# Designing an antibody against RsfS

The target is the ribosomal silencing factor RsfS from Alphaproteobacteria, a protein that keeps ribosomal subunits from joining. The site combines a helical patch rich in aromatic side chains with neighbouring strands and loops.

Target sequence: MIDVVLDSLDDAKAENTVAIDITGKSSLSDHMVVTSGRSHRHVGAVADQLMRALKDEGYGSPRVEGLPHCDWVLVDGGDVIVHIFRPEVREFYNIEKMWQAEFSDNPN

Starting antibody Fv: VH: EVQLQQSGAELVKPGASVKISCKASGYISIYDLINWVKQSRGKSLEWIGYIVLGNGNTNYNQRFKGKATLTVDKSSSTAYIQLNSLTSEDSAVYYCARAEGFSPFVMGYWGQGTSVTVSS VL: DIVMTQTTSSLSASLGDRVTISCRASQDIDNRLNWYQQKPDGTVKLLLYYTSTLHSGVPSRFSGSGSGTDYSLTISNLEPEDIATYYCQQGESILLTFGGGTKLEIK

A model of the two together, with the target as the first chain:
Amino acid sequence: MIDVVLDSLDDAKAENTVAIDITGKSSLSDHMVVTSGRSHRHVGAVADQLMRALKDEGYGSPRVEGLPHCDWVLVDGGDVIVHIFRPEVREFYNIEKMWQAEFSDNPN
Amino acid sequence: EVQLQQSGAELVKPGASVKISCKASGYISIYDLINWVKQSRGKSLEWIGYIVLGNGNTNYNQRFKGKATLTVDKSSSTAYIQLNSLTSEDSAVYYCARAEGFSPFVMGYWGQGTSVTVSS
Amino acid sequence: DIVMTQTTSSLSASLGDRVTISCRASQDIDNRLNWYQQKPDGTVKLLLYYTSTLHSGVPSRFSGSGSGTDYSLTISNLEPEDIATYYCQQGESILLTFGGGTKLEIK
């Protein structure tokens, strides 16, 4: 799943993509991916392309939140959770740092 | 549903400090954002700043830097604003407001307001 | 800073009337415009967000429209509980700003 997600985000020209391995640190997911779109329209396009890519690869329809406003879109594929932000929103949430700090202090 | 409960009214002397609490009930997410808003008597709403509950990251209106300090207690789902070096210009009602999910600049749920009166 | 202007500070209208409250931004805010109702007792509630999306529990007699710099709130079929002050707020900038408010009175 992670490879499909990363390829889709690259194809959609998503910016500043960060992938975090959370395997064994979350009961639900193996990876969290955080990325940006240039505008709310680009955030929406990135999300839509990702939903199609996951469905086309046989993973089914992911849970999606944050449409149609597209300030922050969650695409929950189960094994991989994807957060797609407008850059301004991403900056103050800084959720990749929250997860890295929370899980870097809690080794297996 | 989501409720925000603020601490009670404050009557304080000039130069003192005050700390107002805002407790969220039904809150579950570390992604939640709490705004603070000032309203002087007969005036419009003025945004003070917001804080992200999960990491304590803050953003302030420049006009309130040095006046206001925002903090959180994640374990009790409580946000705080501390106002320092109070003057009569700080007399106002102070609101907390929770952002609406994946719409962070939308103040979806408001506390009841806390009146601060600075008397000389 | 994005300055939000509500030119009309006070309105009077009759029960059952339709009123429109205007809000103008100093620059394009890309439909990131929210409307709040403040009752006389100080209670504040979100009415609409993203220009036209009704918040949960808000009656359908409230509606919003606009784009770019020009936005409006329309209240159809005014009821006694609509006595309040109405504020617009932009959410395009991370520095959030409010309009000056429009006080609605019912005669």
């Amino acid at each position: 799943m992670i490879d499909v997600v990363l390829d889709s985000l690259d194809d959609a020209k998503a910016e500043n993509t960060v992938a975090i391995d959370i395997t064994g640190k979350s009961s639900l997911s193996d990876h969290m991916v955080v990325t940006s779109g240039r505008s709310h329209r680009h955030v929406g396009a990135v999300a839509d392309q990702l939903m199609r890519a996951l469905k086309d690869e046989g993973y089914g329809s992911p849970r999606v939140e944050g449409l149609p406003h597209c300030d922050w879109v969650l695409v929950d594929g189960g094994d991989v959770i994807v957060h797609i932000f407008r850059p301004e929103v991403r900056e103050f949430y800084n959720i990749e740092k929250m997860w890295q700090a929370e899980f870097s202090d809690n080794p297996n | 549903e989501v409720q925000l409960q603020q601490s009670g009214a404050e009557l304080v002397k000039p130069g003192a400090s005050v700390k107002i609490s805002c407790k969220a009930s039904g809150y579950i997410s570390i992604y939640d954002l709490i705004n603070w808003v000032k309203q002087s008597r007969g005036k419009s709403l003025e945004w003070i700043g917001y804080i992200v509950l999960g990491n304590g990251n803050t953003n302030y209106n420049q006009r309130f830097k040095g006046k206001a300090t925002l903090t959180v207690d994640k374990s009790s789902s409580t946000a705080y604003i501390q106002l320092n070096s109070l003057t009569s210009e700080d007399s106002a009602v102070y609101y907390c407001a929770r952002a609406e999910g994946f719409s962070p600049f939308v103040m979806g749920y408001w506390g009841q307001g806390t009146s601060v009166t600075v008397s000389s | 800073d994005i300055v939000m202007t509500q030119t009309t500070s006070s309105l009077s209208a009759s029960l059952g009337d339709r009123v429109t409250i205007s809000c103008r931004a100093s620059q394009d805010i890309d439909n990131r415009l929210n409307w709040y109702q403040q009752k006389p007792d100080g209670t504040v509630k979100l009415l609409l967000y993203y220009t036209s999306t009704l918040h949960s529990g808000v009656p359908s007699r409230f509606s919003g429209s606009g784009s770019g710099t020009d936005y409006s709130l329309t209240i159809s079929n005014l009821e006694p509980e609509d006595i309040a002050t109405y504020y617009c707020q932009q959410g395009e900038s991370i520095l959030l700003t409010f309009g000056g408010g429009t006080k609605l009175e019912i005669k």

All structures and binding effects here are computed rather than measured, and may be mistaken. Antibody residues carry HC (heavy chain) or LC (light chain) and are numbered sequentially along each chain. Unprefixed residues belong to the target. Each candidate is built on the best design so far and compared with it.

## The strands and their surroundings

What happens with HC Y31T and LC R32Q? HC Y31 packs on W72 and I95 and hydrogen bonds to W99, while LC R32 bonds to H40 and the H69 backbone. The pair is predicted to weaken binding and is dropped. The glutamine keeps the arginine's contacts, but the threonine loses I95, W99 and a backbone bond to Y93. Its shorter reach is the likelier cause.

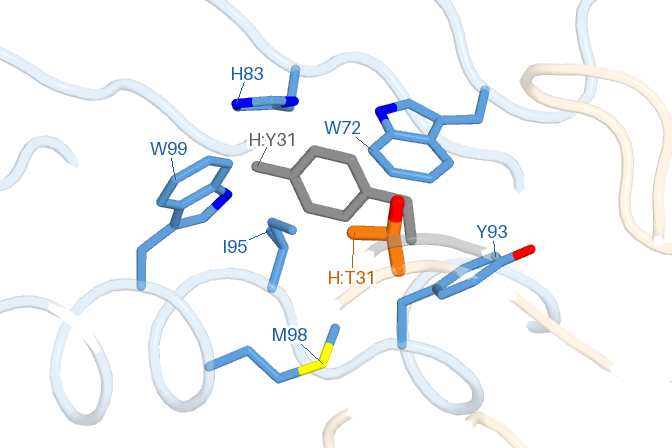
HC Y31T near target W72, Y93, I95 and W99, with the old side chain gray, the new one orange and target residues blue. Here and below, any dashes link polar atoms that lie close in one sampled model; the discussion ignores those that don't recur across predictions.

How do HC F102L, LC D30E and LC E92Y fare? HC F102 lies on E65, W72 and L74, LC D30 hydrogen bonds to H40, and the LC E92 backbone bonds to R86. This candidate underperforms in silico and is set aside. The leucine gains G66 but loses L74, and both light-chain bonds disappear. Any of these losses could contribute.

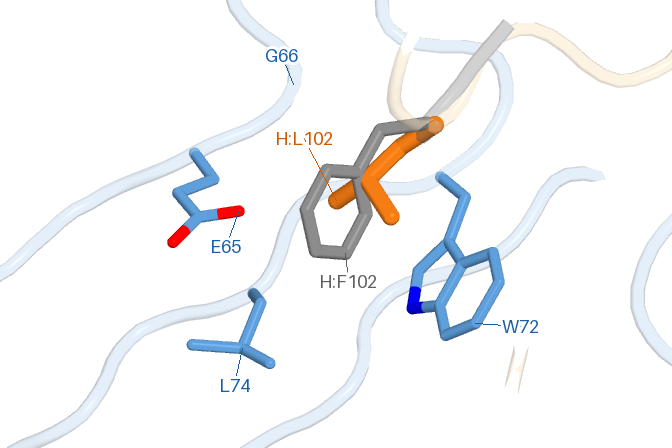
HC F102L with target E65, G66, W72 and L74.

What about HC F102P with HC F105L? The first phenylalanine covers E65, W72 and L74, and the second rests on V89 and F92. Predicted binding is about the same, so neither mutation is kept. The proline retains only E65, the leucine just grazes R86 and F92, and HC Y31 picks up M98. The contacts do not explain why so much lost packing is tolerated.

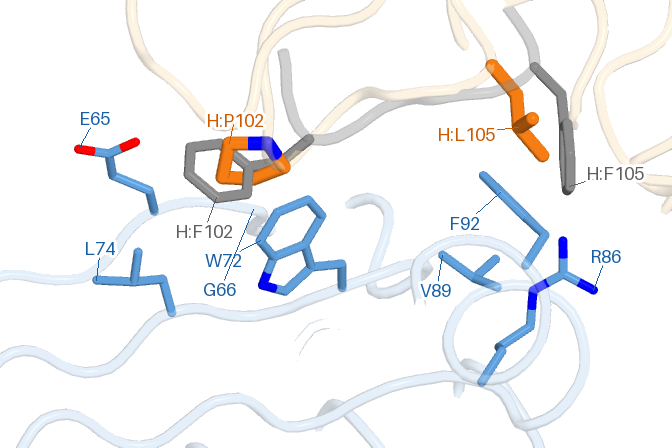
HC F102P and HC F105L near target E65, W72, L74, V89 and F92.

Where do HC L33D, HC F102G and LC E92Y lead? The original residues meet F92 and Y93, the strands around W72, and R86, respectively. The combination is predicted to impair binding severely and is discarded. No reliable bound arrangement emerges, so contacts cannot be read. A charge against aromatic rings and a more flexible CDR-H3 are both plausible costs.

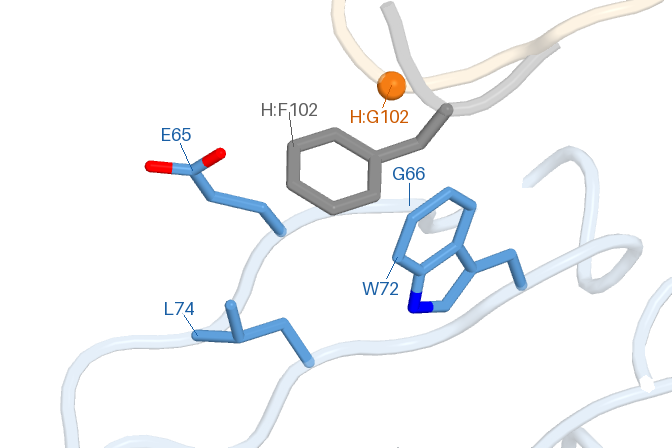
HC F102G with target E65, G66, W72 and L74.

What comes of HC I30M, HC F102I and LC I94H? HC I30 brushes M98, HC F102 spans E65, W72 and L74, and LC I94 sits against E88. The candidate is predicted to diminish binding, so the starting design stays. The methionine reaches M98, W99 and E102, the new isoleucine trades L74 for G66, and the histidine moves to F92. Light-chain hydrogen bonds to H40 and R86 vanish, which may outweigh the added packing.

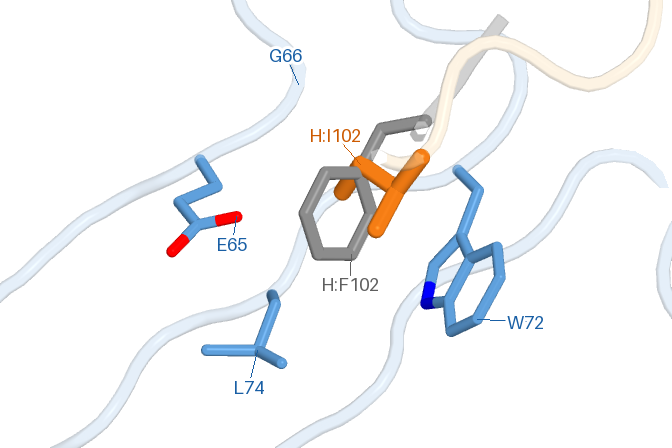
HC F102I with target E65, G66, W72 and L74.

## The heavy chain at H69, F92 and Y93

What do HC Y50F and HC S103Y do? HC Y50 packs on F92, while HC S103 hardly reaches H69. Together they are predicted to strengthen binding, and both are carried forward. The phenylalanine keeps the F92 contact. The new tyrosine packs on G66 and H69 and hydrogen bonds to the backbone of G66 and L67. A long side chain with a polar tip probably suits this loop, though neither mutation is tested alone.

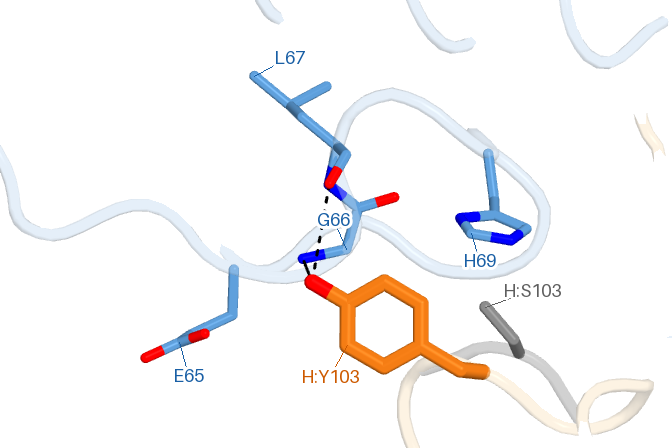
HC S103Y with target E65, G66, L67 and H69.

How does the interface respond to HC L33Y and HC G101S? The leucine touches F92 and Y93, and the glycine's backbone now bonds to Y93. The pair underperforms in silico and is not adopted. The tyrosine holds Y93 without F92, the serine loses the backbone bond, and HC Y31 and HC N55 also give up bonds to this helix. The added bulk may unsettle a close fit.

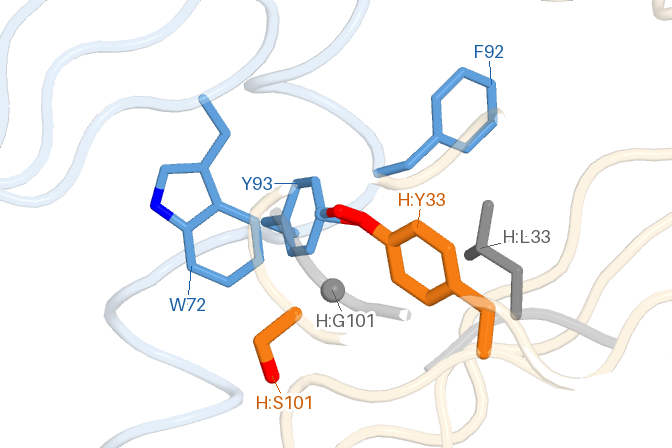
HC L33Y and HC G101S with target W72, F92 and Y93.

What follows from HC N55Y and HC Y103W? The asparagine bonds to the backbone of F92 and Y93 and touches M98, while the tyrosine bonds to the backbone of G66 and L67. Binding is predicted to weaken, and both are dropped. HC Y55 packs on M98 and A101, and HC W103 engages only H69, through packing and a hydrogen bond. Neither preserves its predecessor's backbone bonds, a likely cost.

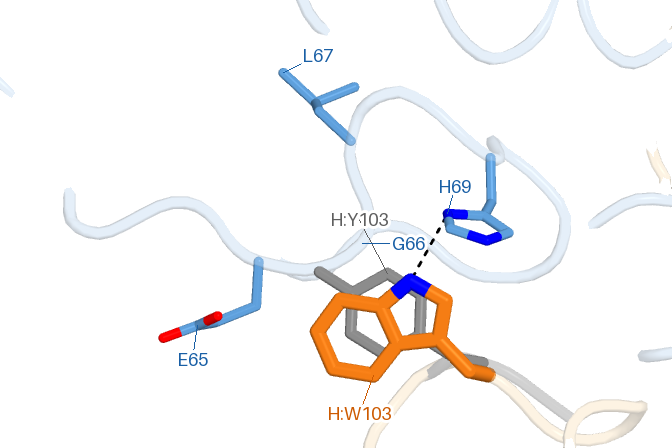
HC Y103W with target E65, G66, L67 and H69.

And HC I30L, HC L33Q and HC N57D? HC I30 skims M98 and E102, HC L33 packs on F92 and Y93, and HC N57 bonds to the F92 backbone. These mutations are predicted to impair binding and are left behind. The new leucine has no lasting contact, and the glutamine bonds to Y93 but leaves F92. The aspartate loses the backbone bond, probably because it cannot donate hydrogen to a carbonyl as asparagine can.

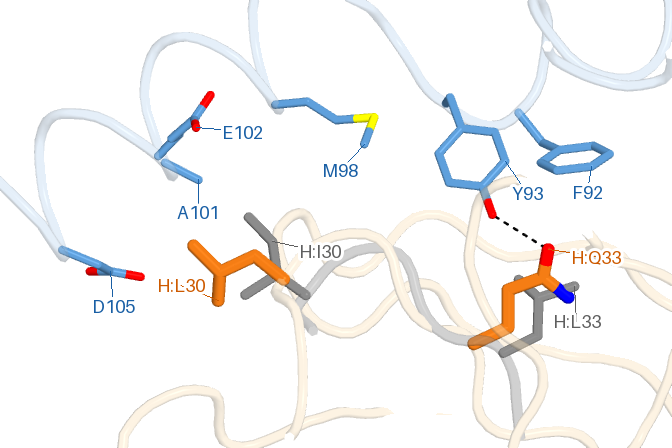
HC L33Q and HC I30L near target F92, Y93, M98 and E102.

## The light chain at H40 and H69

What is the effect of LC D30E with LC E92F? At this stage LC D30 packs on H40, and LC E92 bonds to R86 through its backbone. The pair is predicted to boost binding and becomes the best design so far. The new glutamate only grazes H40, but LC F92 packs against it, and LC R32 gains a bond to the P68 backbone. Ring packing on H40 may help. The similar tyrosine, tried with other mutations, did not make that contact.

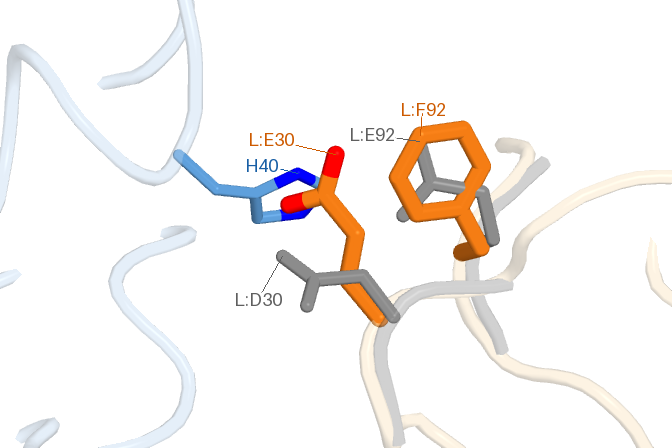
LC E92F and LC D30E with target H40.

How do HC F50Y and LC Y50G compare? HC F50 rests on F92, and LC Y50 on P68 and H69. The candidate underperforms badly in silico and is discarded. The restored heavy-chain tyrosine still meets F92, but the glycine scarcely touches H69. The antibody shifts, losing bonds to the backbone of G66 and F92. The light-chain ring may be a brace that holds it in position.

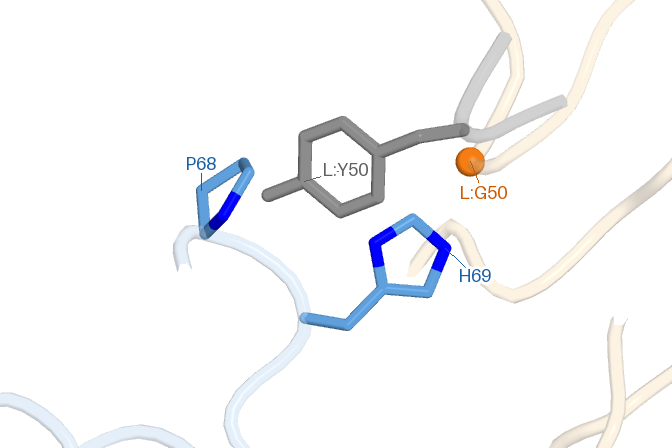
LC Y50G with target P68 and H69.

What results from HC F102Y, LC R32H and LC L95Y? HC F102 covers E65, W72 and L74. LC R32 packs on H40 and H69 and bonds to the backbone of P68 and H69, while LC L95 has no stable contact. The trio is predicted to improve binding and is kept. HC Y102 preserves the strand packing, LC H32 loses only the P68 bond, and LC Y95 stays off the target. HC Y103 gains a hydrogen bond to E65, which may contribute, but no single mutation can be credited.

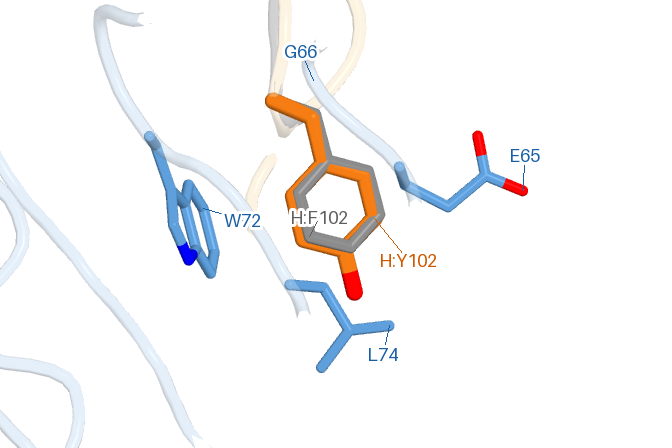
HC F102Y with target E65, G66, W72 and L74.

## Around F92, H69 and M98

What happens when HC F50Y accompanies HC F105G? HC F50 touches F92, and HC F105 now packs on D71, V89 and F92. The pair is predicted to diminish binding and is dropped. The tyrosine keeps F92, but the glycine makes no lasting contact, and HC L33 and HC P104 come away from Y93. Since leucine was tolerated at HC 105 earlier, some hydrophobic bulk may matter more than the ring itself.

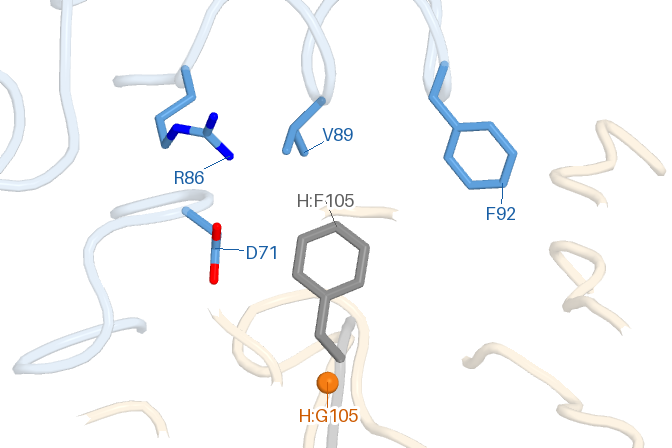
HC F105G with target D71, R86, V89 and F92.

How about HC E100V and LC Y49Q? The glutamate lightly touches Y93, and the framework tyrosine packs on H69. Predicted binding is essentially unchanged, and the best design so far stands. The valine makes no regular contact, the glutamine only brushes H69, and LC H32 gains a bond to H40. Both positions may be peripheral, or the new bond may offset the losses.

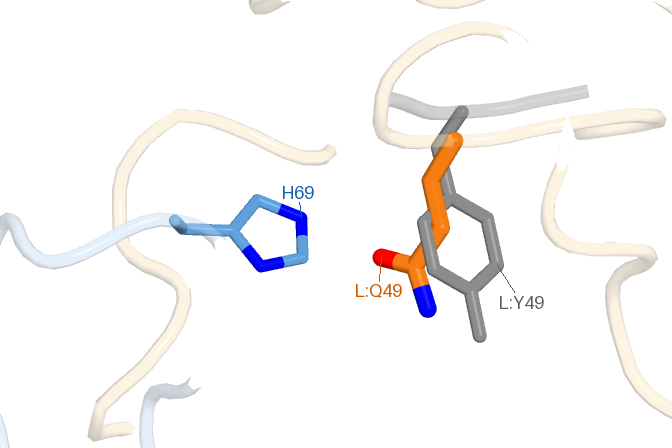
LC Y49Q with target H69.

Where do HC V52M and LC F92D leave things? The valine packs on F92 and Y93, while LC F92 lies against H40 and bonds to R86 through its backbone. This candidate underperforms in silico and is set aside. The methionine adds M98, and the aspartate keeps the R86 bond while swapping packing for a hydrogen bond to H40. CDR-H3 loses its E65 bond and some packing on F92 and H69, so the cost may be partly indirect.

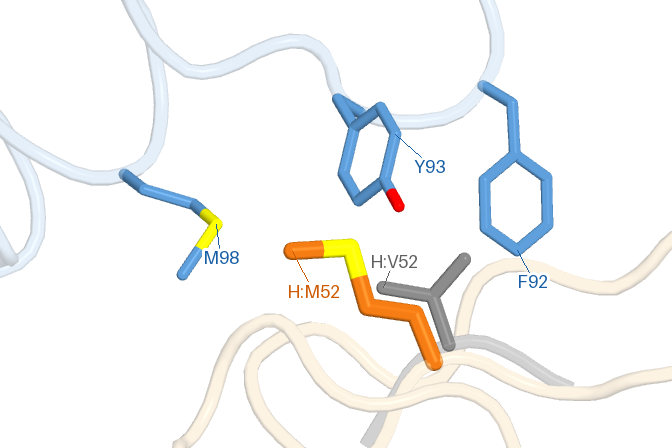
HC V52M with target F92, Y93 and M98.

What do HC F50W, LC E30H and LC Y50V bring? The outgoing residues pack on F92, graze H40, and cover P68 and H69, respectively. They are predicted to weaken binding greatly when replaced together, so nothing is kept. The tryptophan still meets F92, the histidine is off the target, and the valine touches H69 without P68. As with glycine, shrinking LC Y50 is a suspect, though HC 50 changes in both candidates too.

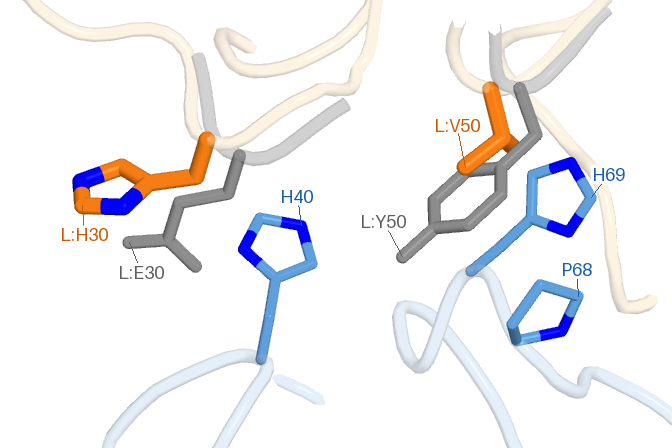
LC Y50V and LC E30H with target H40, P68 and H69.

What about HC G54A with LC Y49V? The glycine sits just beside M98, and the tyrosine rests on H69. Binding is predicted to hold about level, and neither mutation is adopted. The alanine packs on M98, the valine hardly meets H69, and LC H32 again bonds to H40. As with glutamine, the ring at LC 49 appears dispensable.

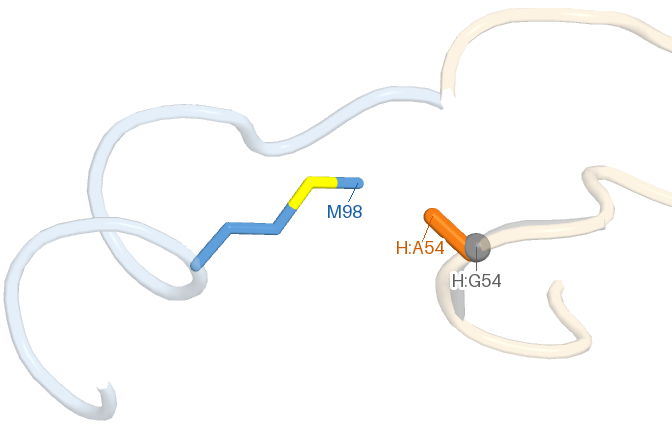
HC G54A with target M98.

## What RsfS wants from a binder

The best design overall carries HC Y50F, HC F102Y, HC S103Y, LC D30E, LC R32H, LC E92F and LC L95Y. It far outperforms the starting antibody in silico, and its interface is modelled with confidence.

Final sequence: VH: EVQLQQSGAELVKPGASVKISCKASGYISIYDLINWVKQSRGKSLEWIGFIVLGNGNTNYNQRFKGKATLTVDKSSSTAYIQLNSLTSEDSAVYYCARAEGYYPFVMGYWGQGTSVTVSS VL: DIVMTQTTSSLSASLGDRVTISCRASQDIENHLNWYQQKPDGTVKLLLYYTSTLHSGVPSRFSGSGSGTDYSLTISNLEPEDIATYYCQQGFSIYLTFGGGTKLEIK

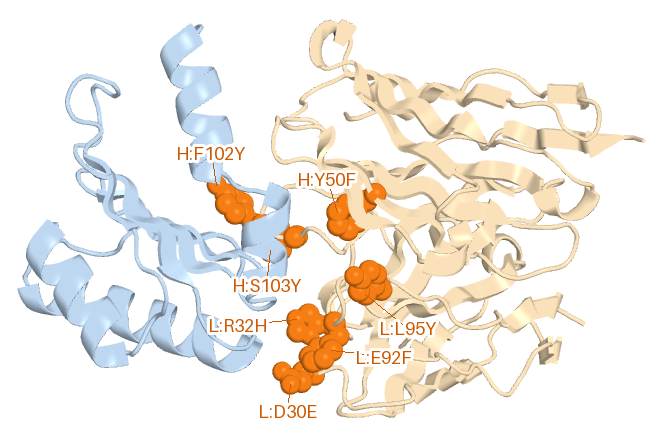
The whole final complex, with the target pale blue, the antibody pale orange and side chains that differ from the start as orange spheres.

The predictions favor hydrophobic packing on F92 and Y93 from HC L33, HC F50, HC V52 and HC F105. Beside it, HC N55 and HC N57 bond to the helix backbone, and the long ring of HC Y31 reaches W72, I95 and M98.

They also favor tyrosine at HC 103, for packing and hydrogen bonding along E65 to H69, and an aromatic ring at HC 102 over W72 and L74, although proline was tolerated there in one pairing. On the light chain, the preferred arrangement puts LC Y50 on P68 and H69, LC H32 on H40 and H69, and LC F92 on H40. LC 49 appears more forgiving.

The changes to avoid, judging from candidates that all combine mutations, are shrinking LC Y50 or HC Y31, placing glycine at HC 102 or HC 105, putting polar or bulkier residues at HC 33, and giving up hydrogen bonds to the target's backbone for extra bulk.